The target is a stress-response A/B barrel domain-containing protein from Hyphomicrobiales.

Target sequence: MQHMAVFNLRYAPESSEEASFIKTIEYLGTLQGVKNYKVWRQTGAQADFAFAISMEFETVADFRSYMLNEDHLNFAYDKWYPHIRNSMDINLEEMTDKEVGRP

Starting nanobody, numbered sequentially along the chain rather than by an antibody scheme: QVQLQESGGGLVQAGGSLRLSCAASGSISSDDLMGWYRQAPGKEREFVAGIIGDIVTKYADSVKGRFTISRDNAKNTVYLQMNSLKPEDTAVYYCAVVHFEDLPGNTEDAKGYNYWGQGTQVTVSS

A model of the two together, with the target as the first chain:
């Protein structure tokens, strides 16, 4: 499954605080069960969110373990939410070939 | 404006348990940070536990594994389940709230909180 968070920061674009936060969130990619971790910059002119992170989990159970893991919760409390103006979680399961009508 | 009312304090023997409640009323969001602080006589007010939203929690090292913070967003109430109580846990326990948009860079710093309850006394006898 795919987990994404799209977000805006409380800091001015291209500020030192922005750069520091982007570096700090690399930590999330090191957590148990996280695969294919990426940090994204929005390039669309009319989008509501300037940044995204994405990661993958082999199973839904692995994702639930990540969400409830103490290291993740402490990071979210200390290092994520104090810097976020707003965000949205996006959790996706790939649709099967049958569901989308592929042979 | 937010008003906070703590309950559940009292006298308990060491090794016992108590459950504190803090009911919040007024303008409060499920995204706001709610937390517990405590102050023993002659000491500074110290962080005990905090919760952002439903599940994002943090604990002071001195209470980790013994205390559990939880939140009922339908009732705007935060709880502190205190197990394996020690005489060192004796203090006045305060509920505090800060709105999400006003979160301080240091979320454990009491100076960053806008709203406080009156406190509830917890006394742990040996």
């Amino acid at each position: 499954m795919q987990h994404m968070a799209v977000f805006n920061l409380r800091y001015a674009p291209e500020s030192s605080e922005e750069a520091s936060f982007i570096k700090t969130i690399e930590y999330l990619g090191t957590l148990q069960g996280v695969k294919n971790y990426k940090v994204w910059r929005q390039t669309g002119a009319q989008a509501d969110f300037a940044f995204a992170i994405s990661m993958e989990f082999e199973t839904v159970a692995d994702f639930r373990s990540y969400m409830l893991n103490e290291d993740h919760l402490n990071f979210a409390y200390d290092k994520w939410y104090p810097h976020i103006r707003n965000s949205m979680d996006i959790n996706l399961e790939e649709m099967t070939d049958k569901e989308v009508g592929r042979p | 404006q937010v008003q906070l009312q703590e309950s559940g304090g009292g006298l308990v023997q060491a090794g016992g348990s108590l459950r504190l409640s803090c009911a919040a009323s007024g303008s409060i969001s499920s995204d706001d940070l709610m937390g517990w602080y405590r102050q023993a006589p002659g000491k500074e007010r110290e962080f005990v536990a905090g919760i952002i939203g439903d599940i994002v929690t943090k604990y002071a090292d001195s209470v980790k594994g013994r205390f559990t913070i939880s939140r009922d967003n339908a009732k705007n109430t935060v709880y502190l389940q205190m197990n394996s109580l020690k005489p060192e846990d004796t203090a006045v326990y305060y509920c505090a709230v800060v709105h999400f948009e006003d979160l301080p860079g240091n979320t454990e710093d009491a100076k960053g909180y806008n709203y406080w309850g009156q406190g509830t006394q917890v006394t742990v006898s040996s």

All structures, and all judgements of whether binding strengthens, weakens or holds steady, are computed rather than measured.

## Round 1: Ile55Val and Lys58His

Substituting Ile55Val and Lys58His in CDR2 of the starting design, the first template, sharply decreases predicted affinity. The variant has no reliable pose. In the template, Ile55 only grazes the target's Met67 and Leu73, while Lys58 lies against the target's Tyr77 and forms a salt bridge with Asp78. A shorter, mostly neutral histidine would struggle to keep that bridge, although valine may share the blame.

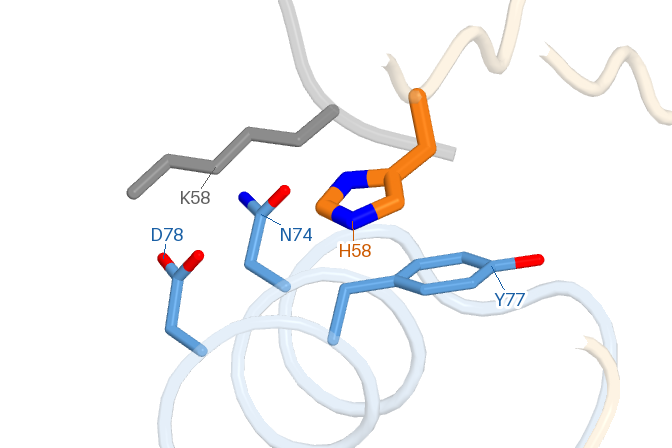
Lys58His near the target's Asn74, Tyr77 and Asp78, with the old side chain in gray, the new one in orange and target residues in blue. Throughout, dashed lines are the polar contacts of just the one model drawn; the text goes by what most predictions agree on, which may be fewer bonds.

## Round 2: Ile51Arg and Thr107Arg

With Ile51Arg in CDR2 and Thr107Arg in CDR3, predicted affinity decreases steeply. Both original residues meet the target's Tyr77, Ile51 marginally and Thr107 through close packing. The variant cannot be placed with confidence. Long, charged side chains may be hard to accommodate around this aromatic ring, but the two effects cannot be separated.

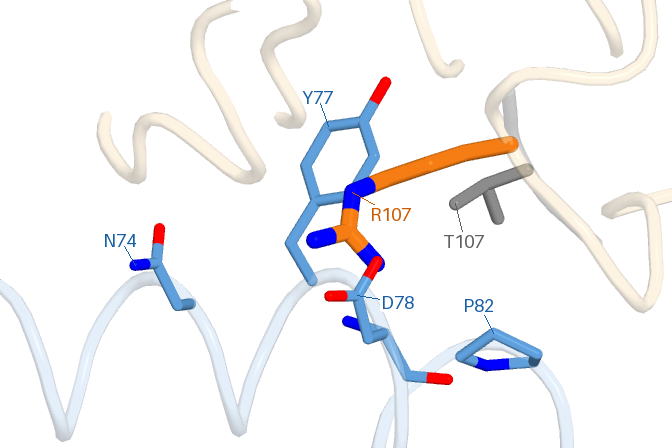
Thr107Arg laid onto the template's pose, with the target's Asn74, Tyr77, Asp78 and Pro82.

## Round 3: Leu103Asp

The single CDR3 substitution Leu103Asp causes a large decrease in predicted affinity and leaves the pose uncertain. The template's leucine rests on the target's Tyr81 and Pro82, whose rings offer a largely nonpolar surface. Aspartate would cover less of it and would pay to shed water from its charge, suggesting that this position needs a hydrophobic side chain.

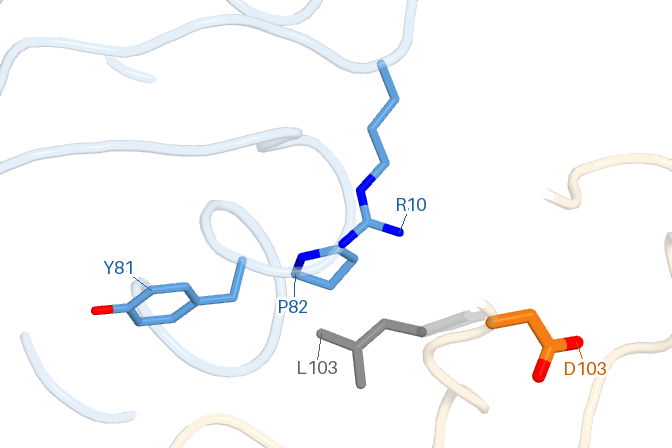
Leu103Asp laid onto the template's pose, with the target's Arg10, Tyr81 and Pro82.

## Round 4: Ile51Val

Ile51Val removes just one carbon from CDR2, yet predicted affinity decreases greatly and no dependable complex emerges. Ile51 has only a glancing contact with the target's Tyr77, so the interface does not explain the loss. One possibility is that isoleucine supports the loop from within the nanobody, which would also fit the result with arginine here.

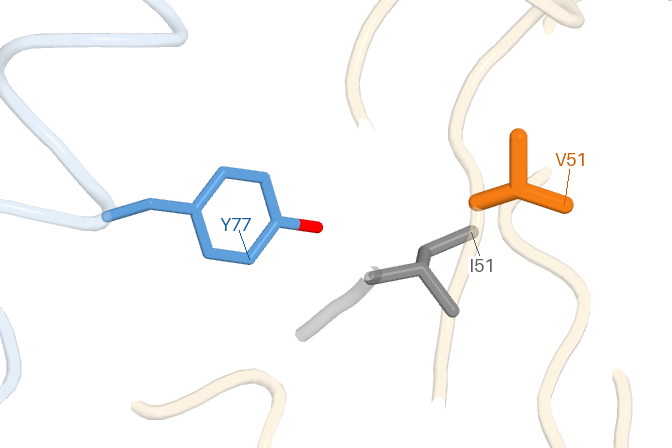
Ile51Val beside the target's Tyr77.

## Round 5: Leu103Phe and Thr107Gly

Pairing Leu103Phe with Thr107Gly in CDR3 decreases predicted affinity by a wide margin, without a trustworthy pose. Phenylalanine is hydrophobic but may be too broad for the place leucine occupies against the target's Tyr81 and Pro82. Glycine removes the side chain that meets the target's Tyr77 and could loosen the loop. Either might account for the result.

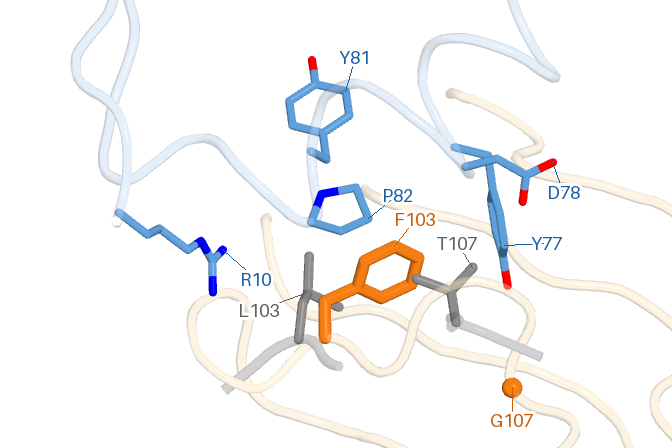
Leu103Phe and Thr107Gly laid onto the template's pose, with the target's Arg10, Tyr77, Asp78, Tyr81 and Pro82.

## Round 6: Leu33Tyr and Lys58Arg

Leu33Tyr in CDR1 and Lys58Arg in CDR2 together bring a sharp decrease in predicted affinity. Both original side chains press against the target's Tyr77, and both replacements are larger. Arginine retains the charge needed to pair with the target's Asp78, so crowding is a plausible cause, although the modelled complex is too uncertain to show where.

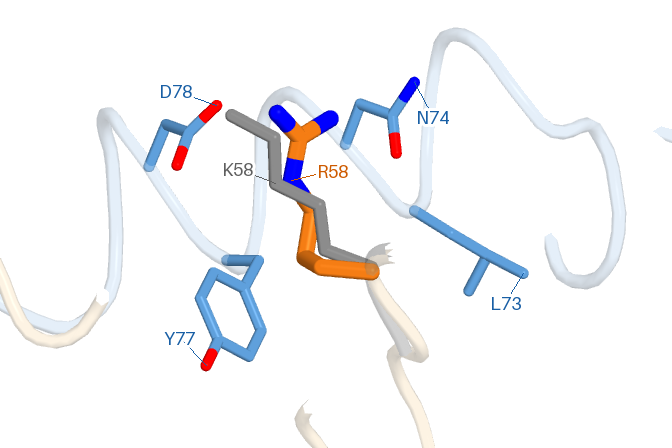
Lys58Arg laid onto the template's pose, with the target's Leu73, Asn74, Tyr77 and Asp78.

## Round 7: Ile52Pro and Phe100Leu

When Ile52Pro in CDR2 accompanies Phe100Leu in CDR3, predicted affinity decreases substantially and the pose becomes unreliable. Ile52 spans the target's Tyr77 and Tyr81, while Phe100 contacts Tyr81 and hydrogen-bonds through its backbone to the target's Arg10. Proline could distort CDR2, and leucine gives up an aromatic ring, so the pair may weaken the packing around Tyr81 from two directions.

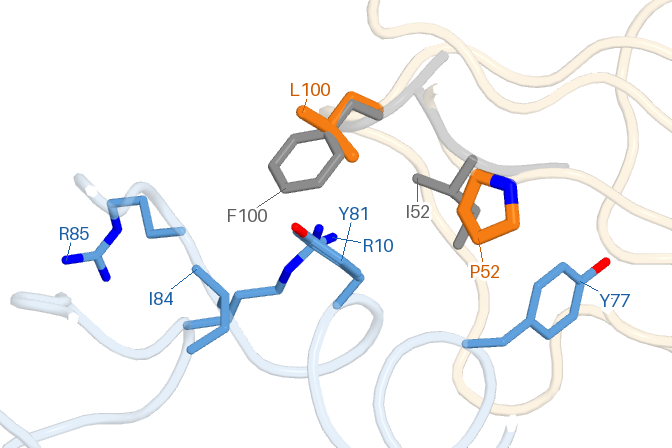
Phe100Leu and Ile52Pro laid onto the template's pose, with the target's Arg10, Tyr77, Tyr81, Ile84 and Arg85.

## Round 8: Val56Met

On its own, Val56Met in CDR2 markedly decreases predicted affinity. Valine nestles against the target's Ala76, Tyr77 and Tyr81, whereas the methionine variant yields no credible arrangement. Since both residues are nonpolar, shape probably matters: a long, flexible chain may fit this helical surface less well than a compact one branched at the beta carbon.

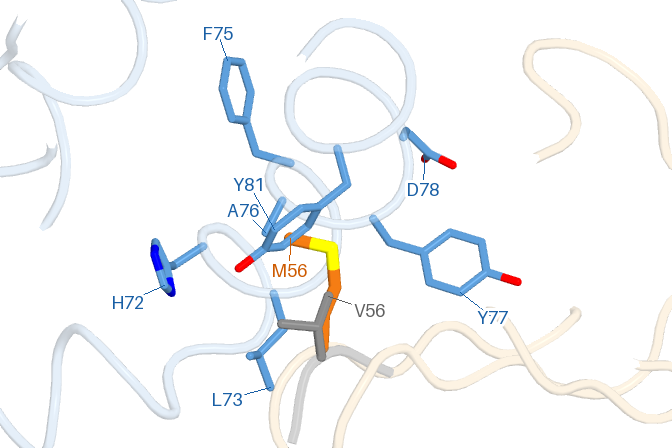
Val56Met laid onto the template's pose, with the target's His72, Leu73, Phe75, Ala76, Tyr77, Asp78 and Tyr81.

## Round 9: Ile55Phe and Glu101Arg

With Ile55Phe in CDR2 and Glu101Arg in CDR3, predicted affinity increases, and this variant becomes the template. Phenylalanine settles onto the target's Met67 and Leu73, a hydrophobic patch that isoleucine scarcely reaches. Position 101 keeps its backbone hydrogen bond to the target's Arg10 despite the charge reversal, as suits a main-chain interaction. The added packing is the more evident explanation, but this round cannot apportion the gain.

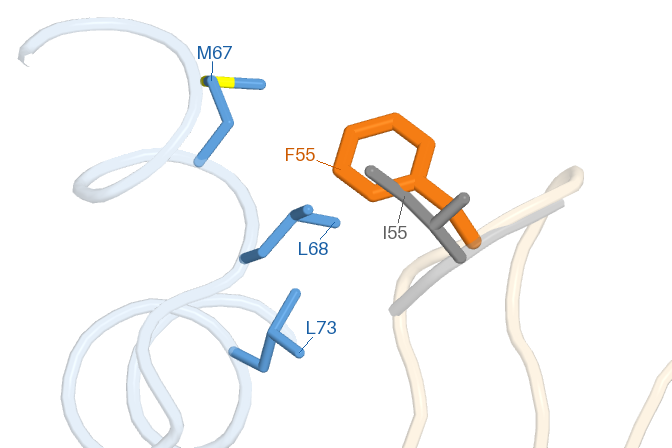
Ile55Phe beside the target's Met67, Leu68 and Leu73.

## Round 10: Val56Ile and Gly105Leu

Adding Val56Ile in CDR2 and Gly105Leu in CDR3 increases predicted affinity, and both are carried forward. Ile56 meets the same target residues as valine, Ala76, Tyr77 and Tyr81, and unlike methionine it retains the beta branch. Gly105 merely skirts the target's Asp78 and Pro82, whereas leucine lies against the proline ring. Either substitution, or both, may help by burying more nonpolar surface.

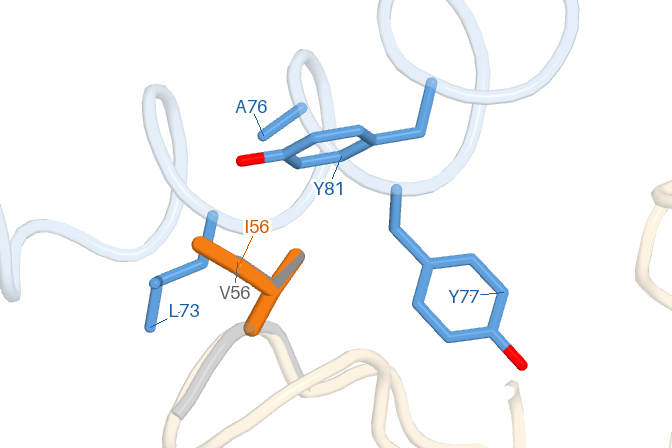
Val56Ile beside the target's Leu73, Ala76, Tyr77 and Tyr81.

## Round 11: Leu33Ile and Thr107Val

The combination of Leu33Ile in CDR1 and Thr107Val in CDR3 decreases predicted affinity severely, leaving the pose in doubt. Both template residues contact the target's Tyr77, and Thr107 by now also hydrogen-bonds to Asp78. Valine matches threonine in shape but lacks its hydroxyl, while isoleucine moves the branch at position 33. Lost hydrogen bonding and altered packing are both possible causes.

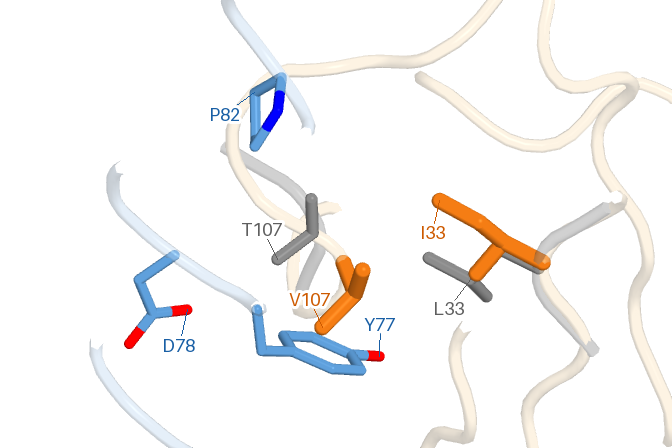
Thr107Val and Leu33Ile laid onto the template's pose, with the target's Tyr77, Asp78 and Pro82.

## Round 12: Phe55Ile

Phe55Ile restores the starting residue in CDR2, and predicted affinity decreases. Full contact with the target's Met67 and Leu73 shrinks back to a light touch. Because nothing else changes, this round isolates a contribution from Phe55, most likely through the reach of its ring, and the template keeps it.

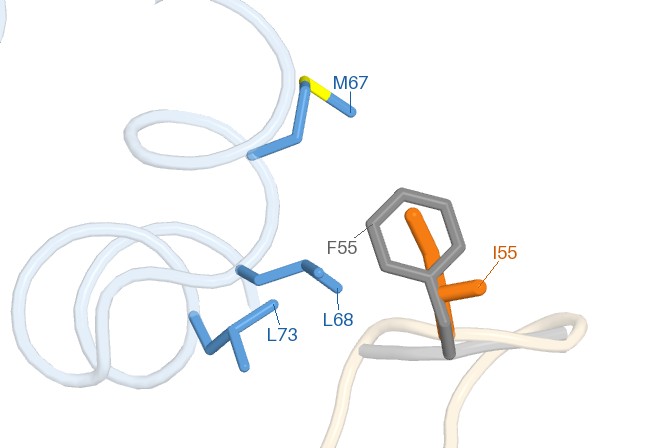
Phe55Ile beside the target's Met67, Leu68 and Leu73.

## Round 13: Phe100Trp and Leu103Phe

Enlarging two CDR3 residues through Phe100Trp and Leu103Phe produces a large decrease in predicted affinity, with no convincing pose. In the template, Phe100 contacts the target's Tyr81 and Ile84, and Leu103 contacts Tyr81 and Pro82. Bigger rings may crowd this shared surface and disturb the backbone bond from position 100 to the target's Arg10. Leu103Phe also features in round 5, but neither round tests it alone.

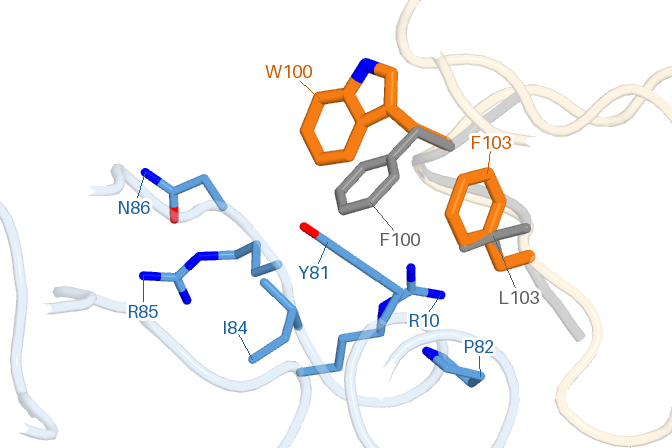
Phe100Trp and Leu103Phe laid onto the template's pose, with the target's Arg10, Tyr81, Pro82, Ile84, Arg85 and Asn86.

## Round 14: Leu103Ile

Under Leu103Ile in CDR3, predicted affinity increases, making this variant the template. Isoleucine stays on the target's Pro82 and gives up packing with Tyr81, but its backbone gains a hydrogen bond to the target's Arg10. The nanobody's Glu108 also no longer sits close to the like-charged Asp78 of the target. The shifted branch may adjust the loop, improving polar interactions while preserving the nonpolar character that aspartate lacks.

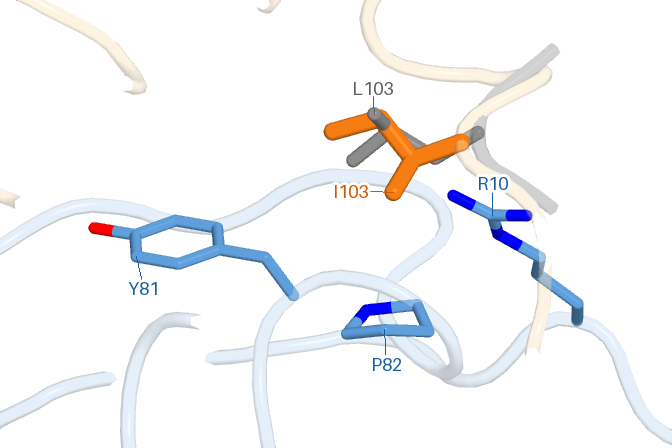
Leu103Ile beside the target's Arg10, Tyr81 and Pro82.

## Round 15: Leu105Val and Thr107Arg

Together, Leu105Val and Thr107Arg in CDR3 decrease predicted affinity considerably, and the variant has no secure pose. Valine may fall short of the target's Pro82, which leucine reaches. Arginine could in principle pair with the target's Asp78, but it replaces a small residue that already bonds to that carboxylate and fits against Tyr77. As in round 2, its effect is not isolated.

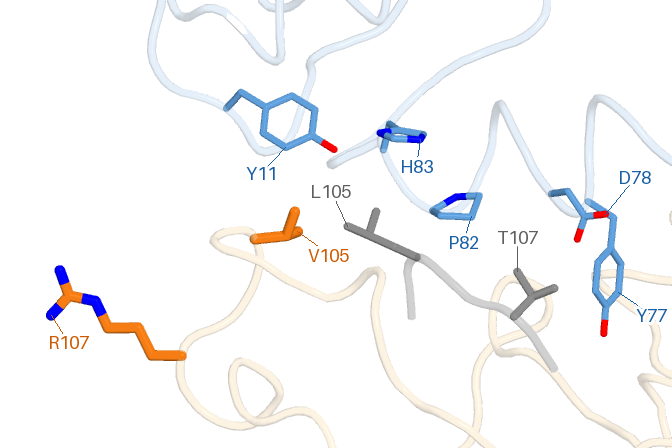
Thr107Arg and Leu105Val laid onto the template's pose, with the target's Tyr11, Tyr77, Asp78, Pro82 and His83.

## Round 16: Gly50Ser

Gly50Ser in CDR2 sharply decreases predicted affinity. Serine gains a hydrogen bond to the target's Tyr77, which glycine only brushes, but the nanobody's Lys58 loses its packing against the target's Asp78 and Thr107 loses its hydrogen bond to the same residue. Even a small side chain here appears to shift the interface, costing more than the new bond returns.

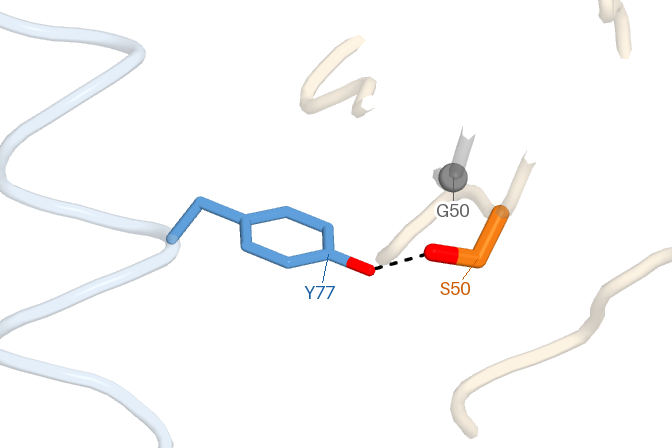
Gly50Ser beside the target's Tyr77.

## Round 17: Gly50Leu

With Gly50Leu at the same CDR2 position, predicted affinity again decreases greatly, this time without a reliable pose. Polar and nonpolar replacements both fare poorly, which suggests that glycine's slight contact with the target's Tyr77 reflects space the ring needs.

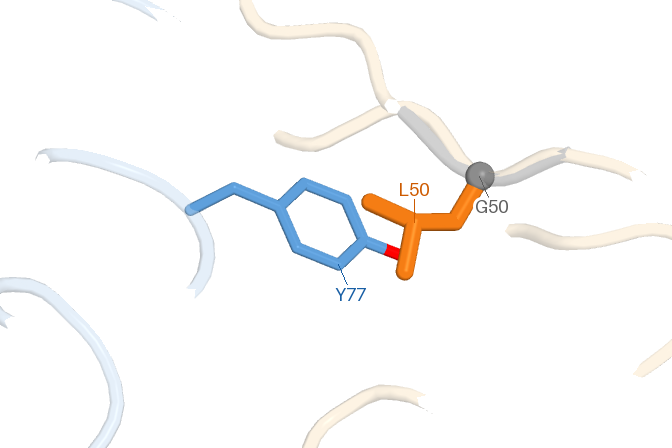
Gly50Leu laid onto the template's pose, with the target's Tyr77.

## The final design and what the target favors

The best design is the template from round 14, carrying Ile55Phe, Val56Ile, Glu101Arg, Leu103Ile and Gly105Leu. Its predicted affinity is far higher than that of the starting nanobody, and its interface is modelled with confidence.

Final sequence: QVQLQESGGGLVQAGGSLRLSCAASGSISSDDLMGWYRQAPGKEREFVAGIIGDFITKYADSVKGRFTISRDNAKNTVYLQMNSLKPEDTAVYYCAVVHFRDIPLNTEDAKGYNYWGQGTQVTVSS

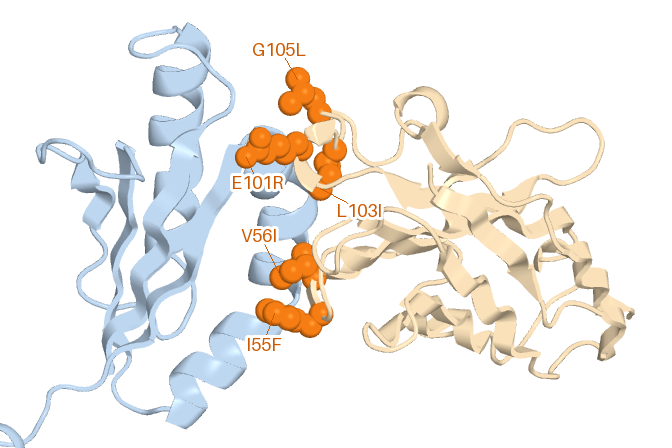
The whole final complex, with the target in pale blue, the nanobody in pale orange and side chains that differ from the start as orange spheres.

The predictions favor a close, mainly nonpolar fit around the target's Tyr77 and Tyr81. The nanobody supplies it through Leu33, Ile52, a beta-branched Ile56 and the aromatic Phe100, with glycine at 50 apparently leaving room and isoleucine retained at 51. Beyond this center, the models favor an aromatic ring at 55 for the target's Met67 and Leu73, and aliphatic side chains at 103 and 105 for Pro82.

Polar contacts complete the modelled interface. The nanobody's Lys58 and Thr107 engage the target's Asp78, and framework Lys64 pairs with the target's Glu70. The backbone at 100, 101 and 103 bonds to the target's Arg10, while Arg101 also bonds to the backbone of the target's Arg85.

The predictions argue against adding a side chain at 50, shortening Ile51, placing methionine at 56 or putting a negative charge at 103. Replacing Leu33, Ile52, Lys58, Phe100 or Thr107 also looks risky, although that evidence comes only from paired substitutions. Overall, they favor extending hydrophobic contact at the margins while preserving the fit around the target's Tyr77 and Asp78.